Student: The target is a DUF1488 family protein from Pseudomonadota: MIEPNQTAFILKVTRPDEAELSGQLVIFYAAITSSEEEALAIVRRAVKADAAVEPTGVRLSQQTASALVLEAGLARAL

The starting binder is: QRSSAIYTLFKFDEENFDDQLIEELEKAPPKKQEELIQLFFQIFRVLFIENGEEVAELLLKYAKRKLSKDLYKKVKEAYEKVKKKHQ

Predicted structure:
Amino acid sequence: MIEPNQTAFILKVTRPDEAELSGQLVIFYAAITSSEEEALAIVRRAVKADAAVEPTGVRLSQQTASALVLEAGLARAL
Amino acid sequence: QRSSAIYTLFKFDEENFDDQLIEELEKAPPKKQEELIQLFFQIFRVLFIENGEEVAELLLKYAKRKLSKDLYKKVKEAYEKVKKKHQ
């Protein structure tokens, strides 16, 4: 159920992780919404406060977003 | 006529499939390019899991047309790794 003005925005989430060599774990999230600012808000609500969330500049077509089984208004870790 | 003009526009829209992802990869500095190649890998992986292989092939086709040869080689390698594991 993706509206014509919506697309999947890709956000990079970085959080502390002592198991990683760098001390940080990077996870990509997808959020289907109408703006990058709203996508950031959606993902920030879905992750812990110690995680940094930043845009990648990437948007996916509705066709790719649908094939990834993404749902409008939700954030999903890829 | 309306029908003719719309028909032409739809054909060109097919060529703009996921251009934002491809453009971000092409323009990024090397460190971000490594991250975006990992993003491609994860997108391909989910597409194969969710029976979206046709979309993965379209994305690869557009990447071949738009990316430099070196970047395309890396994206294609990610695709082939996923396809091999899915088989």

Where do they meet?

Tutor: The binder's third helix covers a hydrophobic target patch of Ile10, Phe28, Val58, Leu60, Leu68 and Leu78. Its second helix and the preceding loop follow target Gly57 to Ser61. All structures and binding effects here are computed predictions, not measurements. Each variant is compared with the template, the best design so far.

Student: Binder Leu36 grazes target Val58, while Gln42 and Val46 rest on target Leu78 and Leu68. Do L36I, Q42T and V46I strengthen or weaken the complex?

Tutor: They are predicted to weaken it. Ile46 reaches both target leucines and Thr42 keeps Leu78, but Ile36 has no lasting contact and the binder shifts. The added β-branched residues may suit the helix poorly.

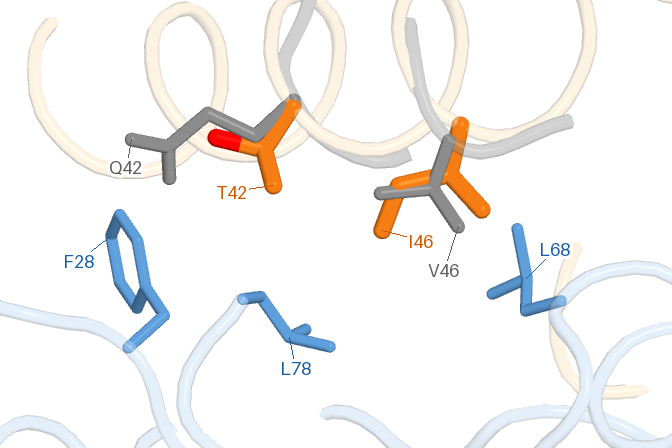
V46I and Q42T near target Phe28, Leu68 and Leu78, with old side chains gray, new ones orange and target residues blue. Only one of the repeated predictions is pictured each time, with dashes for its possible hydrogen bonds; the text follows the consensus of the predictions, so the two can differ.

Student: Binder Leu47 sits against target Ala67 and Leu68. Does L47M improve affinity?

Tutor: No, predicted affinity drops. Met47 keeps only Leu68, and the binder moves, trading second-helix contacts for first-helix ones. Leucine's shape probably helps seat it.

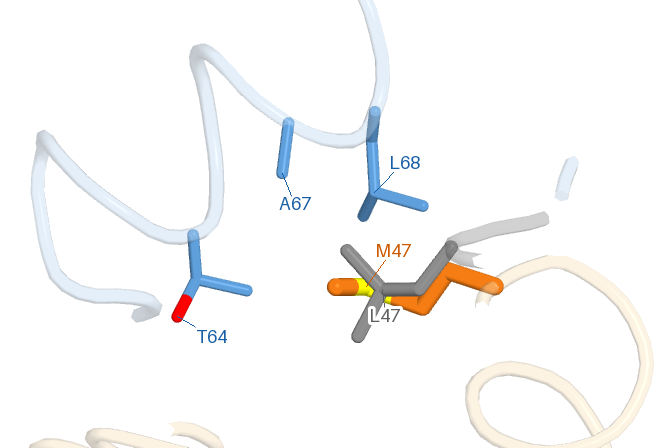
L47M with target Thr64, Ala67 and Leu68.

Student: Binder Gln20 touches target Arg59, Glu50 touches target Val69, and Val55 brushes target Ala67. Are Q20D, E50V and V55N favourable?

Tutor: No, they are predicted to be unfavourable. Asp20 gains a salt bridge with Arg59, while the other two keep similar contacts, so the contacts don't explain the loss.

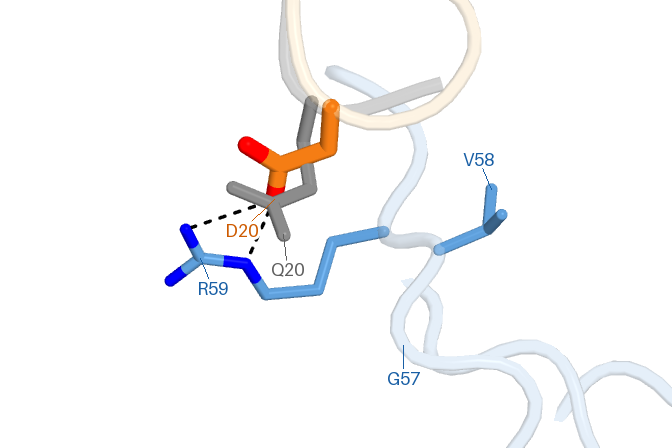
Q20D with target Gly57, Val58 and Arg59.

Student: Binder Asp18, in the loop, lightly touches target Arg59, Leu60 and Ser61. Would D18Q bind better or worse?

Tutor: Far worse, in the prediction, with no reliable placement on the target. Aspartate's short, charged side chain may organise the loop in a way glutamine cannot.

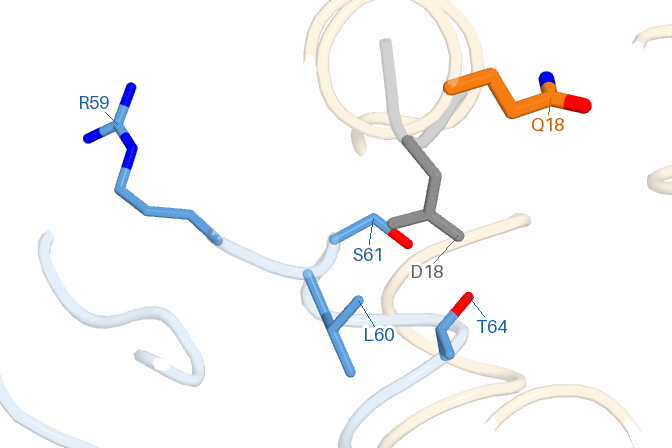
D18Q, laid onto the earlier design's pose, with target Arg59, Leu60, Ser61 and Thr64.

Student: Besides Asp18 and Leu47, there is binder Leu21, lying on target Val58. If I introduce D18L, L21Q and L47W, does binding go down?

Tutor: Yes, predicted binding falls sharply, and the pose is uncertain. Losing aspartate, making a hydrophobic contact polar and adding a bulky ring could each contribute.

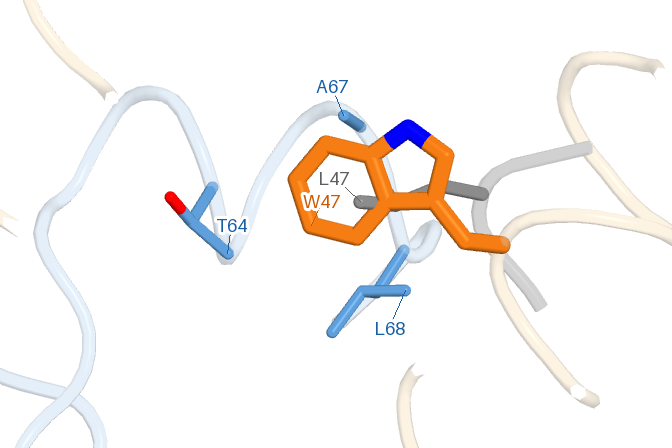
L47W with target Thr64, Ala67 and Leu68.

Student: Binder Glu35 lies on target Phe28 and forms a salt bridge with target Lys12. Does E35V, with L21V and L47I at those same leucines, strengthen or weaken the complex?

Tutor: The modelled complex is much weaker, with no dependable arrangement. Valine cannot form that bridge, and all three replacements are β-branched within helices, but the causes can't be separated.

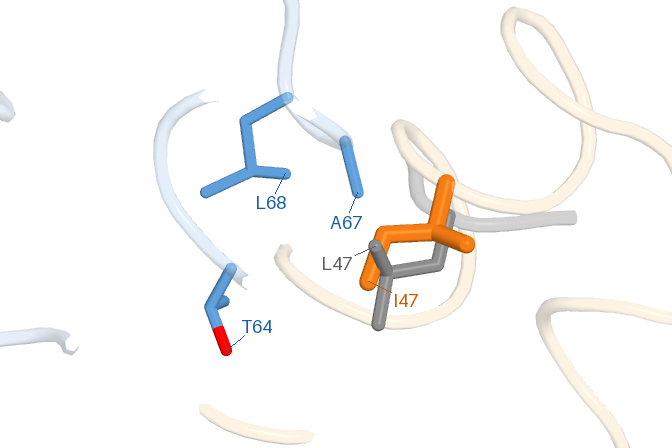
L47I with target Thr64, Ala67 and Leu68.

Student: Binder Asp13, in the first helix, has no consistent target contact. Does D13N improve affinity?

Tutor: Yes, predicted affinity improves, and this becomes the template. Asn13 makes a backbone hydrogen bond to target Gln63, and binder Gln20 gains one to target Arg59's backbone. Removing the charge may let this end of the helix settle closer.

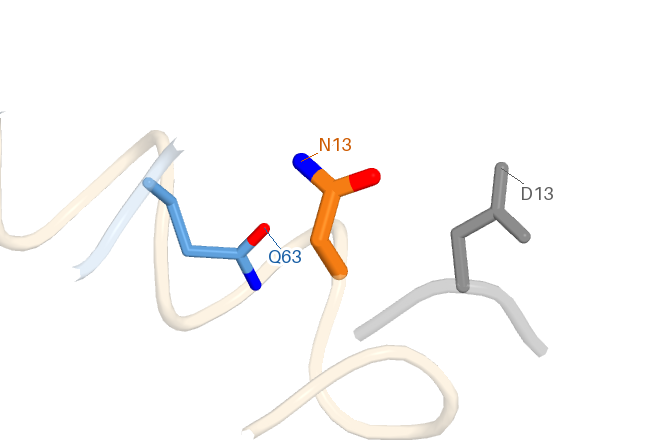
D13N beside target Gln63, with the old binder laid onto the new pose.

Student: Binder Phe17 now touches target Gln63. Gln20 lies along target Val58 and Arg59, bonding to the Gly57 and Arg59 backbone, and Glu24 rests on target Gly57 and Val58. Are F17L, Q20N and E24Q favourable?

Tutor: Yes, they are computed to be favourable, and all three join the template. Leu17 keeps Gln63 and adds a backbone hydrogen bond to target Ser61. Asn20 retains only Arg59, and Gln24 keeps both partners. Smaller or uncharged residues may fit this stretch more closely, though none earns individual credit.

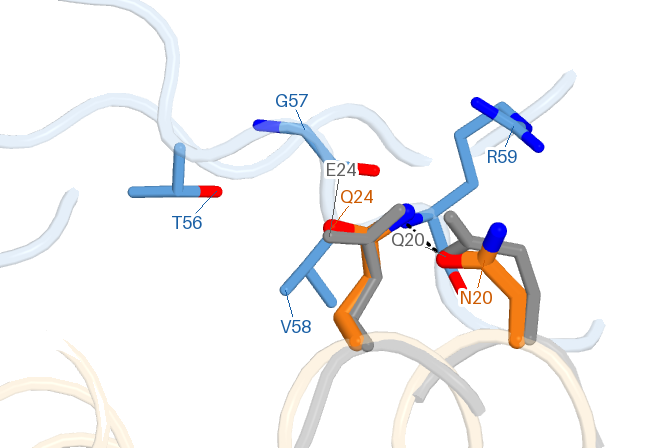
Q20N and E24Q with target Thr56, Gly57, Val58 and Arg59.

Student: Binder Ser3 has no regular partner, Phe10 covers target Gln63, Thr64 and Ala67, and Gln42 meets target Leu78. Would S3R, F10L and Q42S bind better or worse?

Tutor: Better, by prediction, so these are carried forward too. Arg3 stays unengaged, Leu10 keeps Gln63 and Ala67, and Ser42 keeps Leu78. Binder Glu50 now reaches target Arg76, while Asn51 loses its packing on target Ala67. The smaller side chains may allow a subtle reseating.

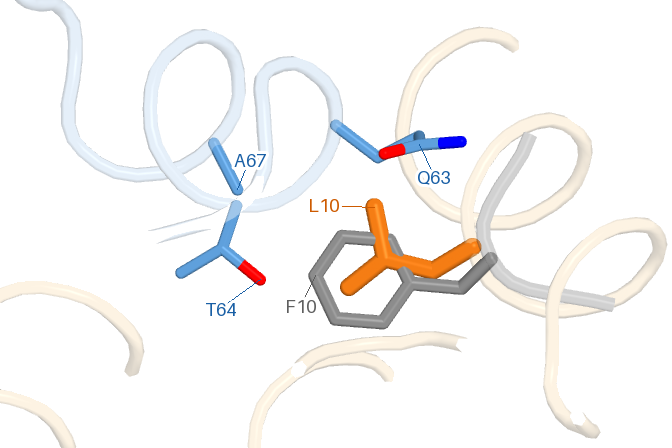
F10L with target Gln63, Thr64 and Ala67.

Student: Binder Leu39 nestles among target Ile10, Phe28 and Val58. If I introduce L39W, does binding go down?

Tutor: Yes, predicted binding drops steeply, and no convincing pose emerges. Tryptophan is probably too large for this hollow.

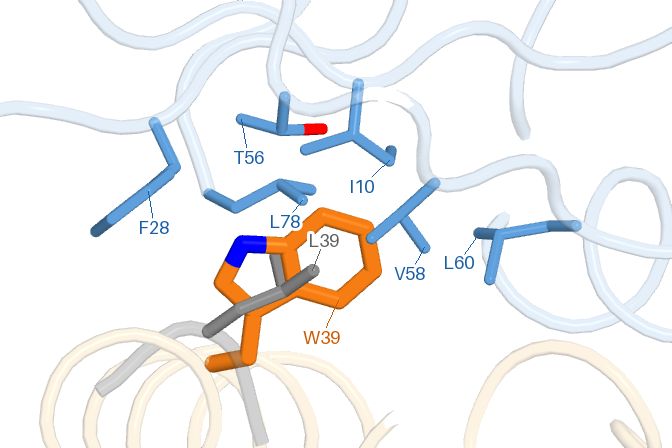
L39W with target Ile10, Phe28, Thr56, Val58, Leu60 and Leu78.

Student: Binder Gln24 touches target Gly57 and Val58, Ile43 touches target Leu60, and Glu50 touches target Val69 while pairing with Arg76. Do Q24F, I43F and E50L strengthen or weaken the complex?

Tutor: They weaken it greatly in the model. Phe24 keeps its partners, but Phe43 switches to target Leu68, Leu50 loses the salt bridge, and binder Leu17 loses its bond to target Ser61. The extra bulk may disturb the fit.

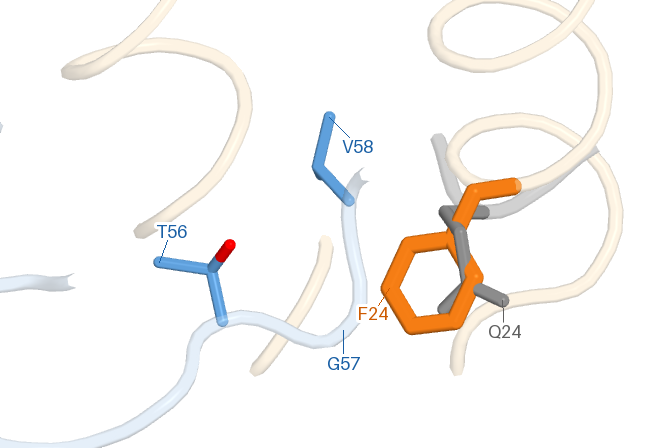
Q24F with target Thr56, Gly57 and Val58.

Student: Binder Leu21 meets target Val58, Glu35 meets target Lys12 and Phe28, and Gln38 also meets Phe28. Do L21M, E35W and Q38N improve affinity?

Tutor: No, expected affinity drops. Met21 adds target Leu60 and Trp35 adds target Thr56, but the Lys12 salt bridge disappears and Asn38 hardly reaches Phe28. Binder Glu50 also loses target Arg76. The extra packing apparently doesn't compensate.

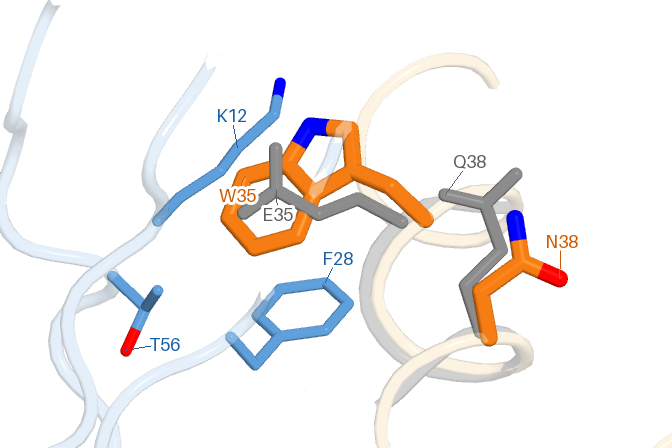
E35W and Q38N with target Lys12, Phe28 and Thr56.

Student: Binder Leu10 leans on target Gln63 and Ala67. Is L10S favourable?

Tutor: No, the prediction is unfavourable. Ser10 makes no stable contact, and binder Ile6 and Leu9 lose theirs too. A sizeable hydrophobic residue here probably holds the first helix against the target.

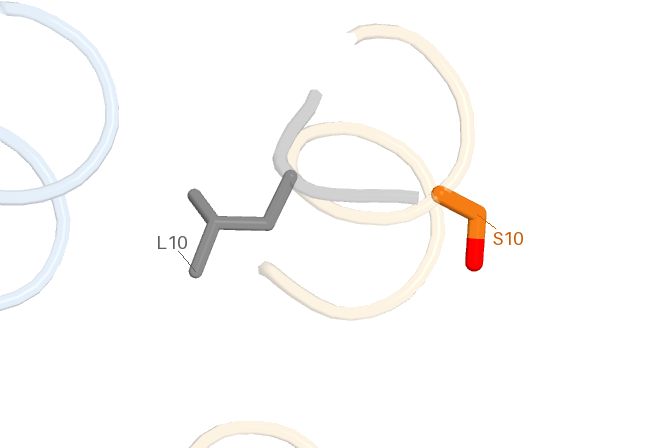
L10S, with the old binder laid onto the new pose and no target residue near enough to draw.

Student: Binder Leu17 and Asn20 hydrogen-bond to target Ser61 and Arg59, and Leu39 lies among target Ile10, Phe28 and Val58. Would L17I, N20Q and L39M bind better or worse?

Tutor: Much worse, as modelled. Met39 adds target Thr56 and Gln20 still bonds to Arg59, but Ile17 disengages and binder Asn13 loses target Gln63. That suggests trouble around the loop, without isolating a cause.

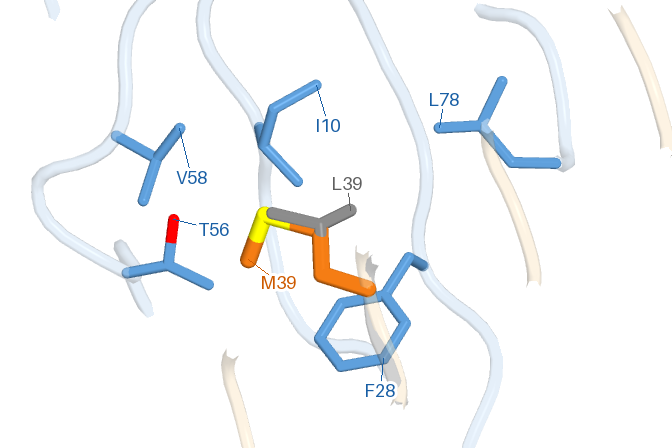
L39M with target Ile10, Phe28, Thr56, Val58 and Leu78.

Student: Binder Leu21, Gln38 and Glu50 contact target Val58, Phe28, and Val69 with Arg76, respectively. If I introduce L21Y, Q38V and E50M, does binding go down?

Tutor: Yes, predicted binding plunges, leaving no trustworthy pose. Tyrosine may crowd Val58, valine may fall short of Phe28, and methionine cannot pair with Arg76.

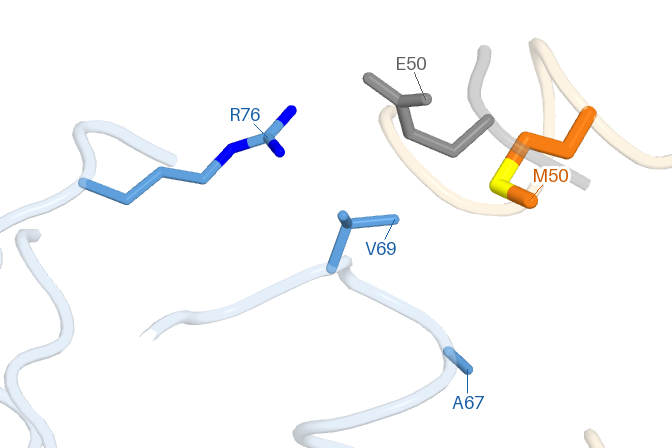
E50M with target Ala67, Val69 and Arg76.

Student: Binder Glu35 still bridges to target Lys12 and lies on Phe28. Does E35D strengthen or weaken the complex?

Tutor: Neither; the prediction is about the same, and the template stays. Asp35 keeps the bridge but loses Phe28, and binder Glu50 loses its packing on target Arg76. Charge seems to matter more than length at position 35.

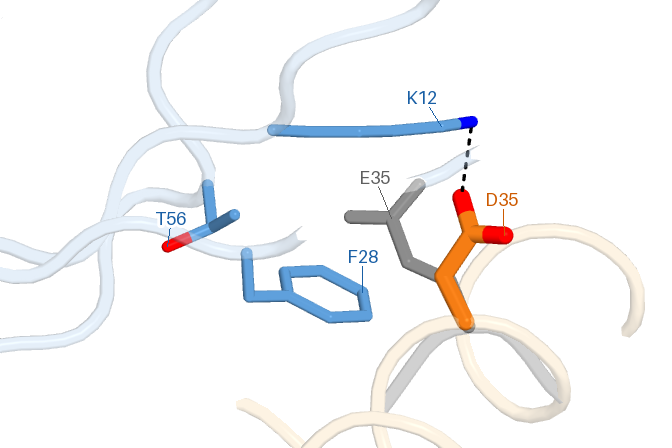
E35D with target Lys12, Phe28 and Thr56.

Student: Binder Leu9 touches target Gln63, Leu17 bonds to target Ser61, and Leu47 rests on target Ala67 and Leu68. Do L9F, L17E and L47V improve affinity?

Tutor: No, computed affinity drops heavily. Phe9 moves to Ala67, Glu17 disengages and Val47 only skims its partners. Binder Ile6 and Leu10 lose contacts as well, suggesting a displaced first helix.

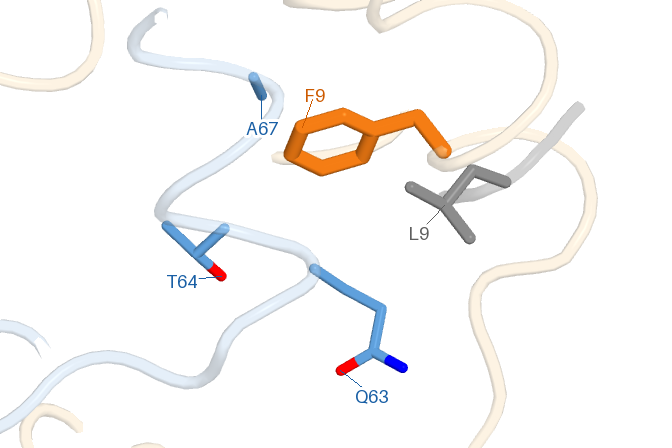
L9F with target Gln63, Thr64 and Ala67, the old binder laid onto the new pose.

Student: Binder Arg2 grazes target Val69, Ile6 sits on target Ser66 and Ala67, and Glu50 meets target Val69 and Arg76. Are R2K, I6T and E50A favourable?

Tutor: No, they are predicted to be unfavourable. Lys2 and Thr6 make no lasting contact, Ala50 loses the salt bridge, and binder Asn13 and Leu17 lose hydrogen bonds. The shorter side chains probably loosen this edge of the interface.

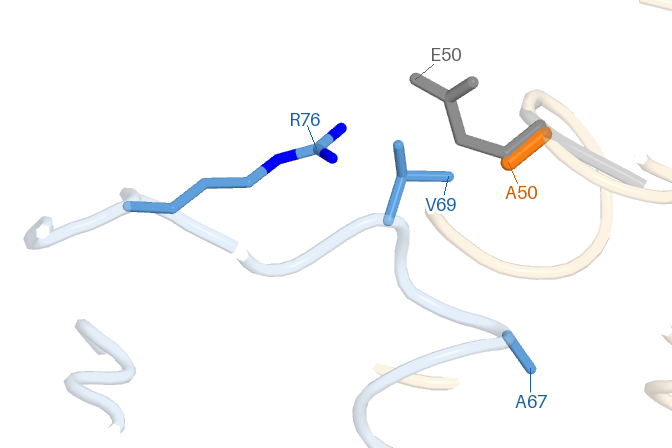
E50A with target Ala67, Val69 and Arg76.

Student: Which design is best overall?

Tutor: The one carrying S3R, F10L, D13N, F17L, Q20N, E24Q and Q42S, which has a confidently modelled interface and is predicted to bind far better than the start: QRRSAIYTLLKFNEENLDDNLIEQLEKAPPKKQEELIQLFFSIFRVLFIENGEEVAELLLKYAKRKLSKDLYKKVKEAYEKVKKKHQ

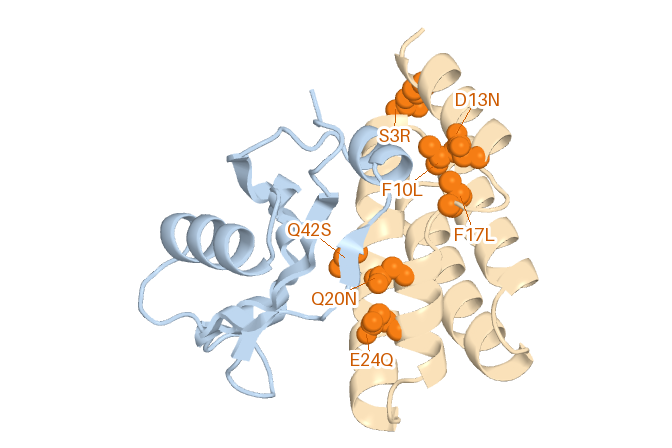
The final complex, target pale blue and binder pale orange, with side chains that differ from the start as orange spheres.

Student: So what does this target want?

Tutor: The predictions favour medium-sized aliphatic side chains on its hydrophobic patch: binder Leu21, Leu39, Ile43, Val46 and Leu47, with Ile6, Leu9 and Leu10 along the target's Gln63 to Ala67 helix. They favour hydrogen bonds to target Arg59, Ser61, Gln63 and Thr64 from binder Asn13, Asp18, Asn20 and the Leu17 backbone. Acids at binder positions 35 and 50 suit target Lys12 and Arg76.

The clearest things to avoid, because they were changed singly, are tryptophan at 39, glutamine at 18, methionine at 47, serine at 10 and a return to aspartate at 13. Losing either acid or adding large aromatics elsewhere also accompanies weaker predicted binding, though only in combined changes.